# Editing a nanobody against a KTSC domain-containing protein

The target is a KTSC domain-containing protein from the bacterial family Sphingomonadaceae, and the sequence used here may be just one domain of it. The binding site is mostly helical, with hydrophobic side chains among charged and polar ones and a loop to one side.

Target sequence: MFDITSQAAIDTTAVHLKGRDGEFLYTTDGKPVQIVIYGPSSKQFSVIEARQTNRVLKRMNDNDGKHTAVAPEQRAAEQAEDLAELTVSFENLAYPPAGTLKGKELFQALYADSTLGFIPPQIIKAMKDWGNFKPGSTGN

The binder is a 116-residue nanobody, with binding loops CDR1, CDR2 and CDR3 on a supporting framework.

Starting sequence: QVQLQESGGGLVQPGGSLRLSCAASGDIFGIILSGWYRQSPGKQRELVATIFNNRFELHVYSVKGRFTISRENAKNAWYLQMNSLKPEDTGVYYCHALALFEPSSWGQGTQVTVSS

Co-folded model of the target and the binder:
């Protein structure tokens, strides 16, 4: 008899970021550079599911039910907005170009920065893997 | 990336029926829309029917009551039952999937021809 509750997920996990060379990032004193995110079991994730669905439907409704291509810059801006809503915190991670921005505005600025385009795919991959959202799954 | 394969198209007389099938494979986790579009000659691809998050159905007004969409999760497949077909339903039918943070995925299309 297998108790299925042993497989229950938690709502958040920390993603240990890799740099552009694919190597894990650390501070000079050896702390992991991380972004903490909401996962598939969270309410925040379900809101983003609905939002992405609604964007597709709204574009079709605004175009008489016809498919509407989305410009790359619009898609990138929408991705940055959605990832910001799914971000809990930056840990050991500074983004000086955002100046005094905090919270969602800070997160969105980082995700919208095309020179850091290697970061959003790491976050997206991590949030799609249920295995990352188990007790003790922080970092690697 | 989701890979999609349609089947079930063909030639049918007005008032007839067809059932289209879409089989999904690849990175199928995170699919939030599963549906069907069609494209008539000289027109843009337009929505026919879709299922939201495996729970809600949406149909374009012109096919409401005539077409039924369904999803079979065990087979990663969805279907379009098309009844009372009219000549204006003629076109190429594409299955469609949207996964979170991905662009739309499309099949190669299956021809439906309603001739009188």
């Amino acid at each position: 008899m297998f108790d299925i509750t042993s497989q229950a997920a938690i709502d958040t996990t920390a993603v240990h970021l890799k740099g552009r060379d694919g190597e894990f990032l650390y501070t000079t004193d050896g702390k992991p550079v991380q972004i903490v995110i909401y996962g598939p079991s969270s309410k925040q994730f379900s809101v983003i599911e609905a939002r992405q669905t609604n964007r597709v439907l709204k574009r079709m409704n605004d175009n008489d039910g016809k498919h509407t291509a989305v410009a790359p810059e619009q898609r990138a801006a929408e991705q940055a907005e959605d990832l910001a809503e799914l971000t809990v915190s930056f840990e050991n991670l500074a983004y000086p170009p955002a100046g005094t921005l905090k919270g969602k505005e800070l997160f969105q600025a980082l995700y919208a920065d095309s020179t850091l385009g290697f970061i959003p795919p790491q976050i997206i991959k991590a949030m799609k893997d249920w295995g990352n959202f188990k007790p003790g799954s922080t970092g690697n | 990336q989701v890979q999609l394969q349609e089947s079930g198209g063909g030639l049918v007389q007005p008032g007839g029926s067809l059932r289209l099938s879409c089989a999904a494979s690849g990175d199928i986790f995170g699919i939030i829309l599963s549906g069907w579009y069609r494209q008539s000659p000289g027109k843009q691809r337009e929505l026919v029917a879709t299922i939201f998050n495996n729970r809600f159905e949406l149909h374009v007004y012109s096919v409401k009551g005539r077409f039924t969409i369904s999803r079979e999760n065990a087979k990663n497949a969805w279907y379009l039952q098309m009844n009372s077909l009219k000549p204006e339903d003629t076109g190429v039918y594409y299955c469609h999937a949207l996964a979170l943070f991905e662009p739309s995925s499309w099949g190669q299309g299956t021809q439906v021809t309603v001739s009188s």

Residues are numbered sequentially along each chain, without an antibody numbering scheme. All structures and binding effects are computed, not measured, and may be mistaken. Each variant edits the best binder so far, called the reference, and is compared with it.

## Asparagine 53 to aspartate, phenylalanine 101 to leucine

Asn53 in CDR2 grazes the target's Thr53. Phe101 in CDR3 nestles among the target's Gln79, Asp82, Leu83, Leu86, Ile124 and Met127, with a backbone hydrogen bond to Gln52. If we introduce these edits, does predicted binding go down?

Yes, it drops sharply, and no reliable pose emerges. Leucine may fill that largely hydrophobic pocket less well, though the new charge could also matter.

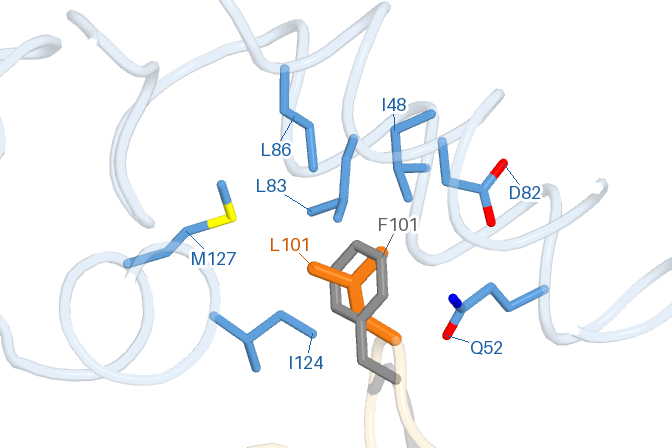
Phenylalanine 101 to leucine near the target's Leu83, Leu86 and Ile124, with the old side chain gray, the new one orange and target residues blue. These views use one predicted model apiece and draw its polar contacts as dashes; the text follows the consensus of the predictions, so the two can differ.

## Leucine 98 to methionine, proline 103 to aspartate

In CDR3, Leu98 rests on the target's Val56, while Pro103 has no lasting contact. Compared with the reference, does this version have better predicted binding?

No, it is on a par, so the reference stays. Met98 keeps the Val56 contact, and Asp103 forms a salt bridge with the target's Arg75. An exposed ion pair may barely repay the cost of shedding water.

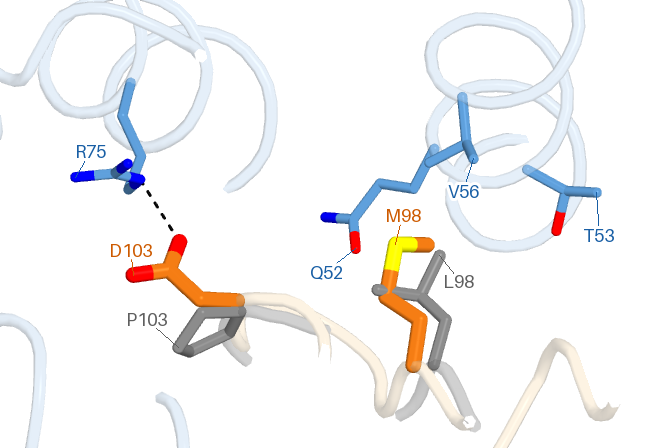
Leucine 98 to methionine and proline 103 to aspartate, with the target's Val56 and Arg75.

## Phenylalanine 101 to alanine, glutamate 102 to alanine

Phe101 occupies the pocket, and its neighbor Glu102 forms a salt bridge with the target's Lys128. Does the double alanine variant represent a predicted improvement?

No, a large regression, with no dependable pose. Alanine's methyl group can neither fill a pocket nor pair with a charge, so both losses may contribute.

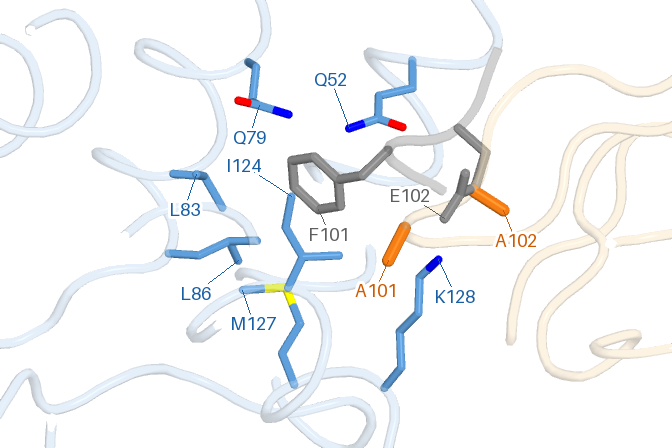
Alanines at 101 and 102, laid onto the reference pose near the target's Leu83, Ile124 and Lys128.

## Leucine 100 to methionine, phenylalanine 101 to asparagine

Next to Phe101 and its pocket, Leu100 lies against the target's Phe45, Glu49 and Gln52, with a backbone hydrogen bond to Lys128. Do these edits lower predicted binding?

Yes, steeply, and the binder's placement becomes uncertain. Methionine is a mild substitution, so the likelier cause is asparagine's polar amide in a greasy pocket.

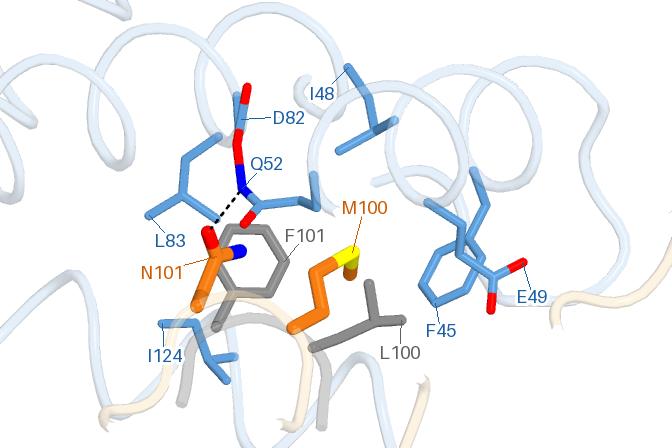
Leucine 100 to methionine and phenylalanine 101 to asparagine, near the target's Phe45, Leu83 and Ile124.

## Phenylalanine 52 to tyrosine, phenylalanine 101 to leucine

Phe52 in CDR2 leans on the target's Thr53 and Leu57, while Phe101 holds the pocket. Is this version predicted to bind better than the reference?

No, binding declines. Tyr52 keeps the same partners, and the binder's Leu100 gains the target's Ile48. Leu101 sits in the pocket and adds a backbone hydrogen bond to Gln79 but no longer reaches Met127, which suggests an incomplete fit.

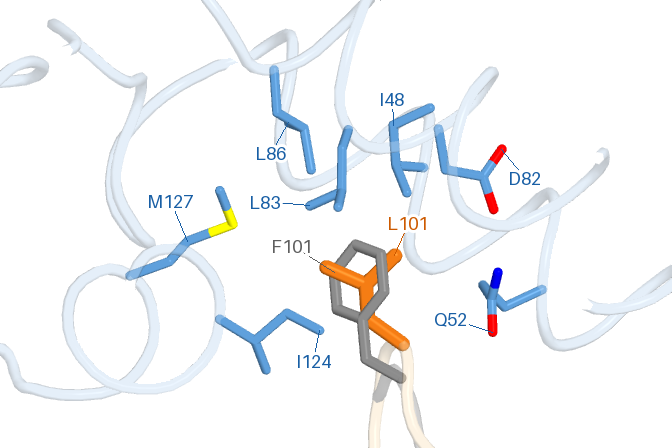
Phenylalanine 101 to leucine among the target's Leu83, Leu86, Ile124 and Met127.

## Isoleucine 32 to serine, phenylalanine 101 to arginine

Ile32 in CDR1 covers the target's Glu49, Gln52 and Thr53, and Phe101 contacts Leu83 and its neighbors. Is this variant an improvement in modelled binding?

No, it is far worse and lacks a credible pose. Burying arginine's charge among hydrophobic residues is probably costly, and serine offers little packing surface.

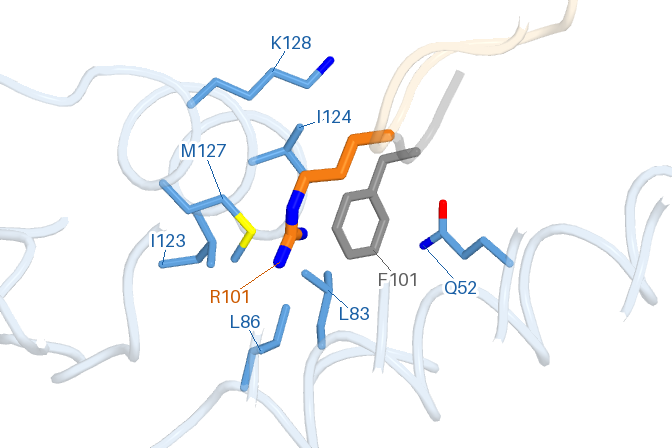
Phenylalanine 101 to arginine, laid onto the reference pose near the target's Leu86, Ile124 and Met127.

## Phenylalanine 101 to asparagine, glutamate 102 to threonine

These positions supply the pocket's ring and the salt bridge to the target's Lys128. If both change, does predicted binding fall?

Yes, by a lot, and no clear pose remains. Small, neutral, polar side chains probably replace neither interaction.

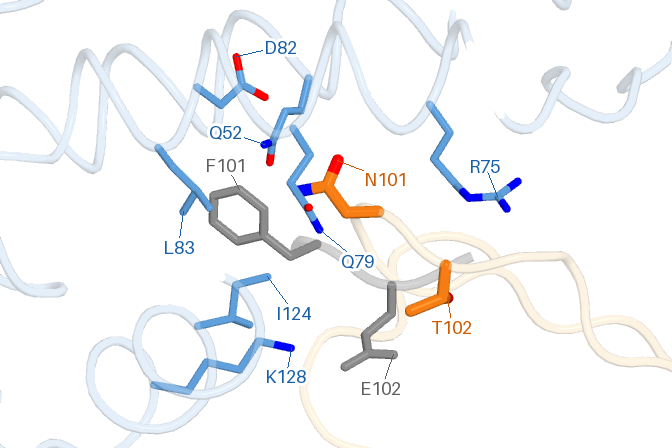
Phenylalanine 101 to asparagine and glutamate 102 to threonine, with the target's Leu83, Ile124 and Lys128.

## Isoleucine 32 to tyrosine, phenylalanine 52 to leucine

Ile32 touches the target's Glu49, Gln52 and Thr53, and the binder's Phe52 touches Thr53 and Leu57. Does this version improve on the reference's predicted binding?

No, binding declines. Tyr32 hydrogen-bonds to the backbone of the target's Gln52 but leaves Glu49, while Leu52 keeps only Thr53. Tyrosine may be too bulky here, though the edits cannot be separated.

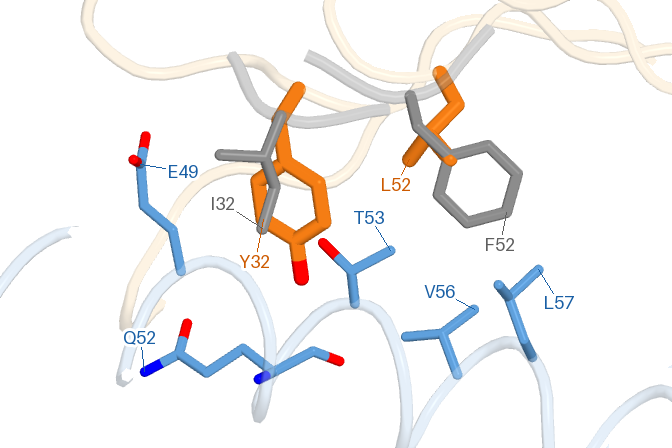
Isoleucine 32 to tyrosine and phenylalanine 52 to leucine, beside the target's Glu49, Gln52, Thr53 and Leu57.

## Phenylalanine 101 to isoleucine, proline 103 to valine

Phe101 fills the pocket, whereas Pro103 makes no consistent contact. Does this variant represent a predicted gain?

No, a severe regression, without a trustworthy pose. Being hydrophobic seems insufficient: branched isoleucine cannot mimic a flat ring, and losing proline may loosen the loop.

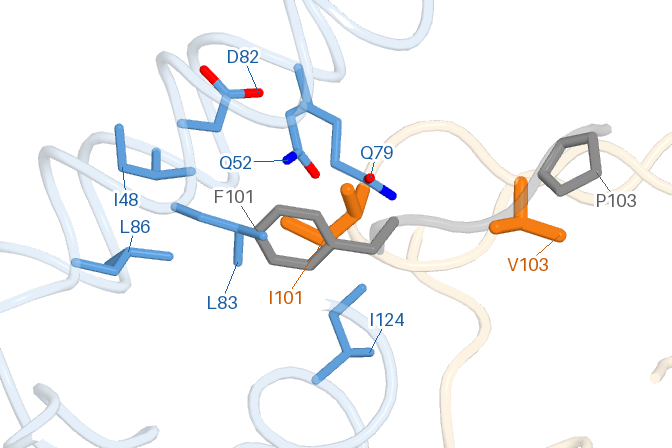
Phenylalanine 101 to isoleucine and proline 103 to valine, with the target's Gln79, Leu83 and Leu86.

## Leucine 100 to tyrosine, glutamate 102 to glutamine

Leu100 contacts the target's Phe45, Glu49 and Gln52, and Glu102 pairs with Lys128. Do these edits reduce predicted binding?

Yes, it drops. Tyr100 hydrogen-bonds to the target's Thr53 but gives up Phe45 and the backbone bond to Lys128, which neutral Gln102 only brushes. The new bond apparently cannot offset those losses.

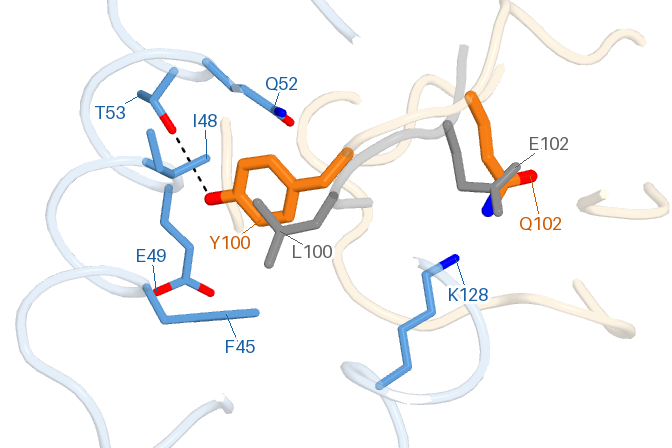
Leucine 100 to tyrosine and glutamate 102 to glutamine, with the target's Phe45, Thr53 and Lys128.

## Phenylalanine 101 to leucine, glutamate 102 to arginine

Phe101 sits in the pocket, with Glu102 facing the target's Lys128. Does this version bind better than the reference in the prediction?

No, binding declines steeply, and the pose is unresolved. Arginine could turn attraction to Lys128 into repulsion, compounding a poorer fit in the pocket.

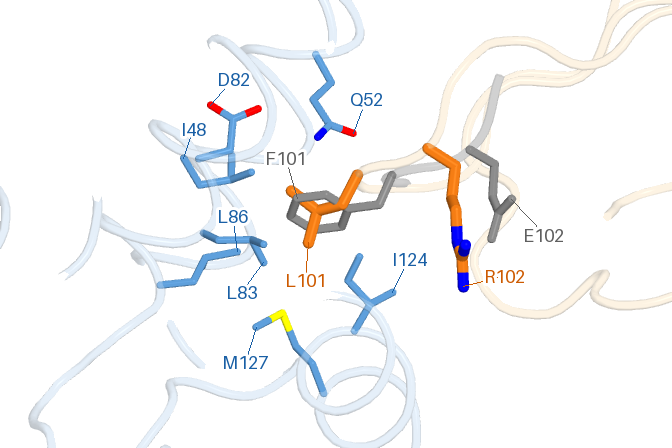
Phenylalanine 101 to leucine and glutamate 102 to arginine, with the target's Leu83, Ile124 and Met127.

## Leucine 98 to lysine, leucine 100 to isoleucine

Leu98 rests on the target's Val56, and Leu100 on Phe45, Glu49 and Gln52. Is this variant a predicted improvement?

Yes, a large one, and it becomes the reference. Lys98 keeps Val56 and adds a hydrogen bond to the target's Gln52, while Ile100 meets Phe45, Ile48 and Glu49. The binder's Leu33 also gains the target's Leu57. Lysine's carbon chain and polar tip plausibly suit this mixed surface, but either edit could drive the gain.

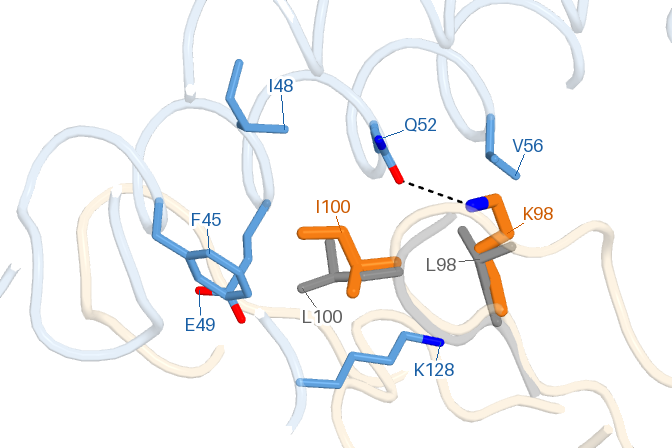
Leucine 98 to lysine and leucine 100 to isoleucine, with the target's Phe45, Ile48, Gln52 and Val56.

## Phenylalanine 29 to tryptophan, phenylalanine 101 to threonine

In the reference, Phe29 of CDR1 lies against the target's Pro40, Phe45 and Lys128, and Phe101's pocket now includes Ile48. If we make these edits, does predicted binding go down?

Yes, drastically, with no convincing pose. Threonine probably leaves much of the pocket empty, which obscures any effect of tryptophan.

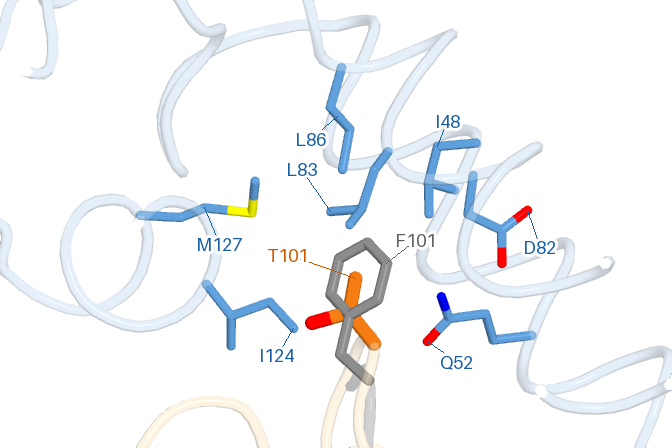
Phenylalanine 101 to threonine near the target's Ile48, Leu83 and Ile124.

## Lysine 98 to arginine, serine 104 to arginine

Lys98 engages the target's Gln52 and Val56, while Ser104 in CDR3 skims His67. Does this version have better predicted binding than the reference?

No, it is far worse. Arg98 keeps Val56 but loses the hydrogen bond and approaches the target's Arg59, so charge repulsion is a likely factor. Arg104 hardly reaches His67. The binder's Ile32 and Leu33 also lose packing, though its Leu47 and Phe52 gain some.

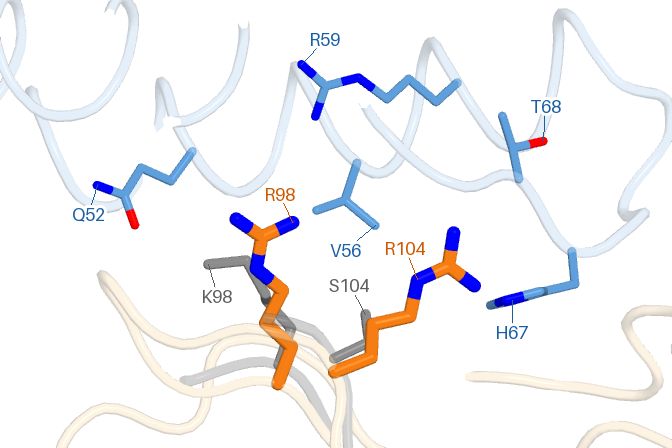
Lysine 98 to arginine and serine 104 to arginine, near the target's Gln52, Arg59 and His67.

## Isoleucine 32 to glutamine, phenylalanine 56 to histidine

Ile32 spans the target's Glu49, Gln52 and Thr53, while Phe56 in CDR2 has no stable contact. Does this variant improve modelled binding?

No, it is a regression. Gln32 touches and hydrogen-bonds to Glu49 alone, and His56 stays clear of the target. A polar amide may suit position 32 less well than a hydrocarbon.

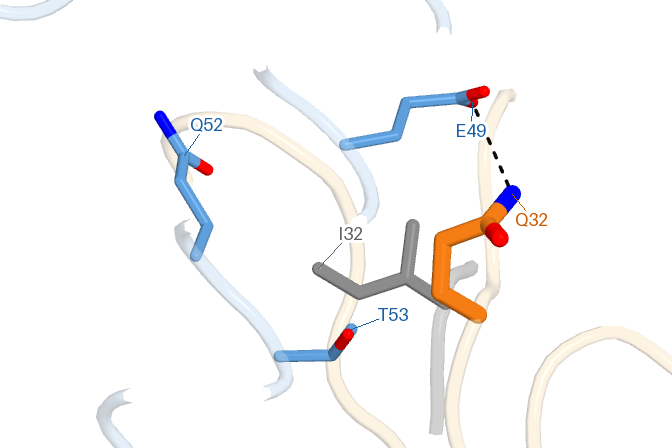
Isoleucine 32 to glutamine beside the target's Glu49, Gln52 and Thr53.

## Aspartate 27 to glutamate, serine 104 to glutamate

Asp27 in CDR1 grazes the target's Lys128, and Ser104 grazes His67. Do these edits lower predicted binding?

No, it goes up, and this variant becomes the reference. Glu104 reaches the target's Val56 and hydrogen-bonds to His67, while Glu27 remains at the fringe of Lys128. The contacts point to the longer, acidic side chain at 104, although it is not tested alone.

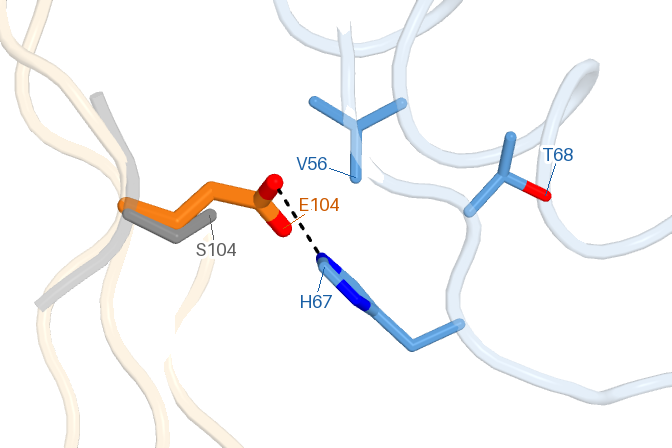
Serine 104 to glutamate with the target's Val56, His67 and Thr68.

## Phenylalanine 29 to lysine, phenylalanine 101 to glutamate

Phe29 covers the target's Pro40, Phe45 and Lys128, and Phe101 fills the pocket. Compared with the reference, is predicted binding improved?

No, it falls heavily, leaving no reliable pose. Both edits put charges on largely hydrophobic surfaces, where losing water is likely to be costly.

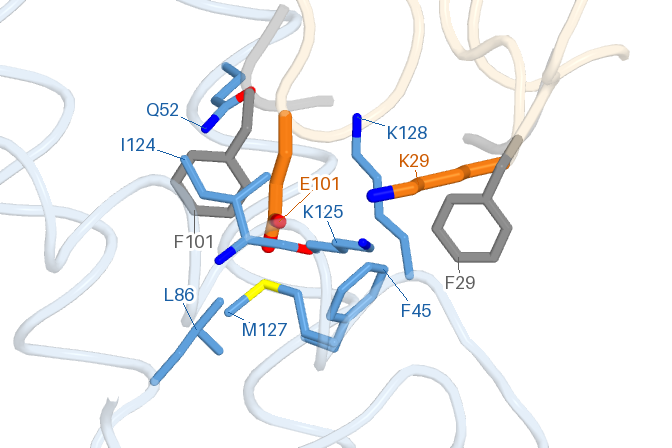
Phenylalanine 29 to lysine and phenylalanine 101 to glutamate, laid onto the reference pose near the target's Phe45, Leu86 and Lys128.

## Isoleucine 32 to leucine, phenylalanine 52 to threonine

Ile32 contacts the target's Glu49, Gln52 and Thr53, and the binder's Phe52 contacts Thr53 and Leu57. Does this variant represent a predicted improvement?

Yes, an improvement, and both edits are kept. Yet Leu32 touches only Glu49, Thr52 has no persistent contact, and the binder's Ile100 loses a backbone hydrogen bond to the target's Lys128. The contacts do not explain this gain.

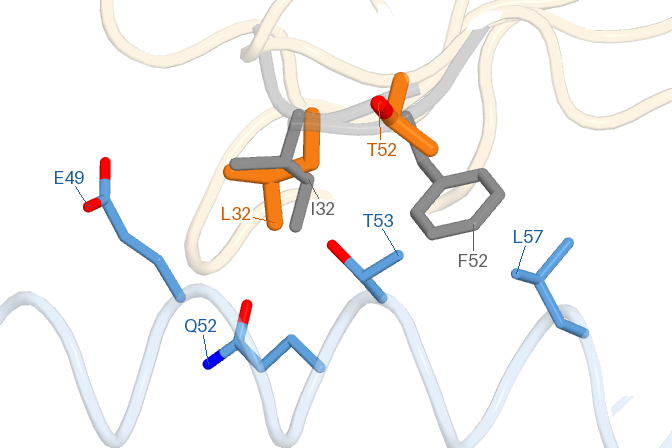
Isoleucine 32 to leucine and phenylalanine 52 to threonine, near the target's Glu49, Thr53 and Leu57.

## The resulting design

That variant is the best overall, with a confidently modelled interface and far better predicted binding than the start. It carries Glu27, Leu32, Thr52, Lys98, Ile100 and Glu104.

Final sequence: QVQLQESGGGLVQPGGSLRLSCAASGEIFGILLSGWYRQSPGKQRELVATITNNRFELHVYSVKGRFTISRENAKNAWYLQMNSLKPEDTGVYYCHAKAIFEPESWGQGTQVTVSS

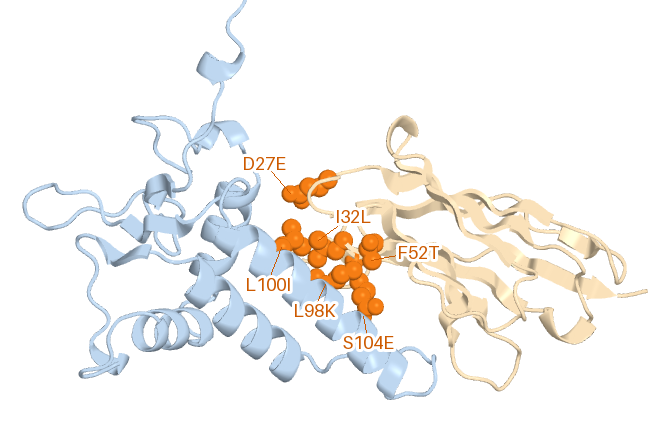
The whole complex, with the target pale blue, the binder pale orange and side chains that differ from the start as orange spheres.

## What this target wants from a binder

Above all, the predictions favor phenylalanine at binder position 101, in the pocket lined by the target's Ile48, Leu83, Leu86, Ile124 and Met127. Every variant replacing it does worse, although each also carries another edit. Nearby, the best design covers the target's Phe45 with Phe29 and Ile100.

Around that core, the predictions favor Lys98 reaching the target's Gln52, Glu104 reaching His67, and acidic residues facing Lys128, where both Glu27 and Glu102 form salt bridges in the best design. Position 32 fares best with an aliphatic side chain, while 52 need not be aromatic. Several unedited residues also carry the interface: Leu33 lies on the target's Thr53, Val56 and Leu57, and framework residues Tyr37, Arg45, Leu47 and Trp106 engage Met60 and the loop from Gly65 to His67.

The predictions argue against smaller or charged side chains at 101, removing the acid at 102, and arginines at 98 and 104 together. An extra hydrogen bond or salt bridge is no guarantee of better predicted binding, especially when hydrophobic packing is traded for it.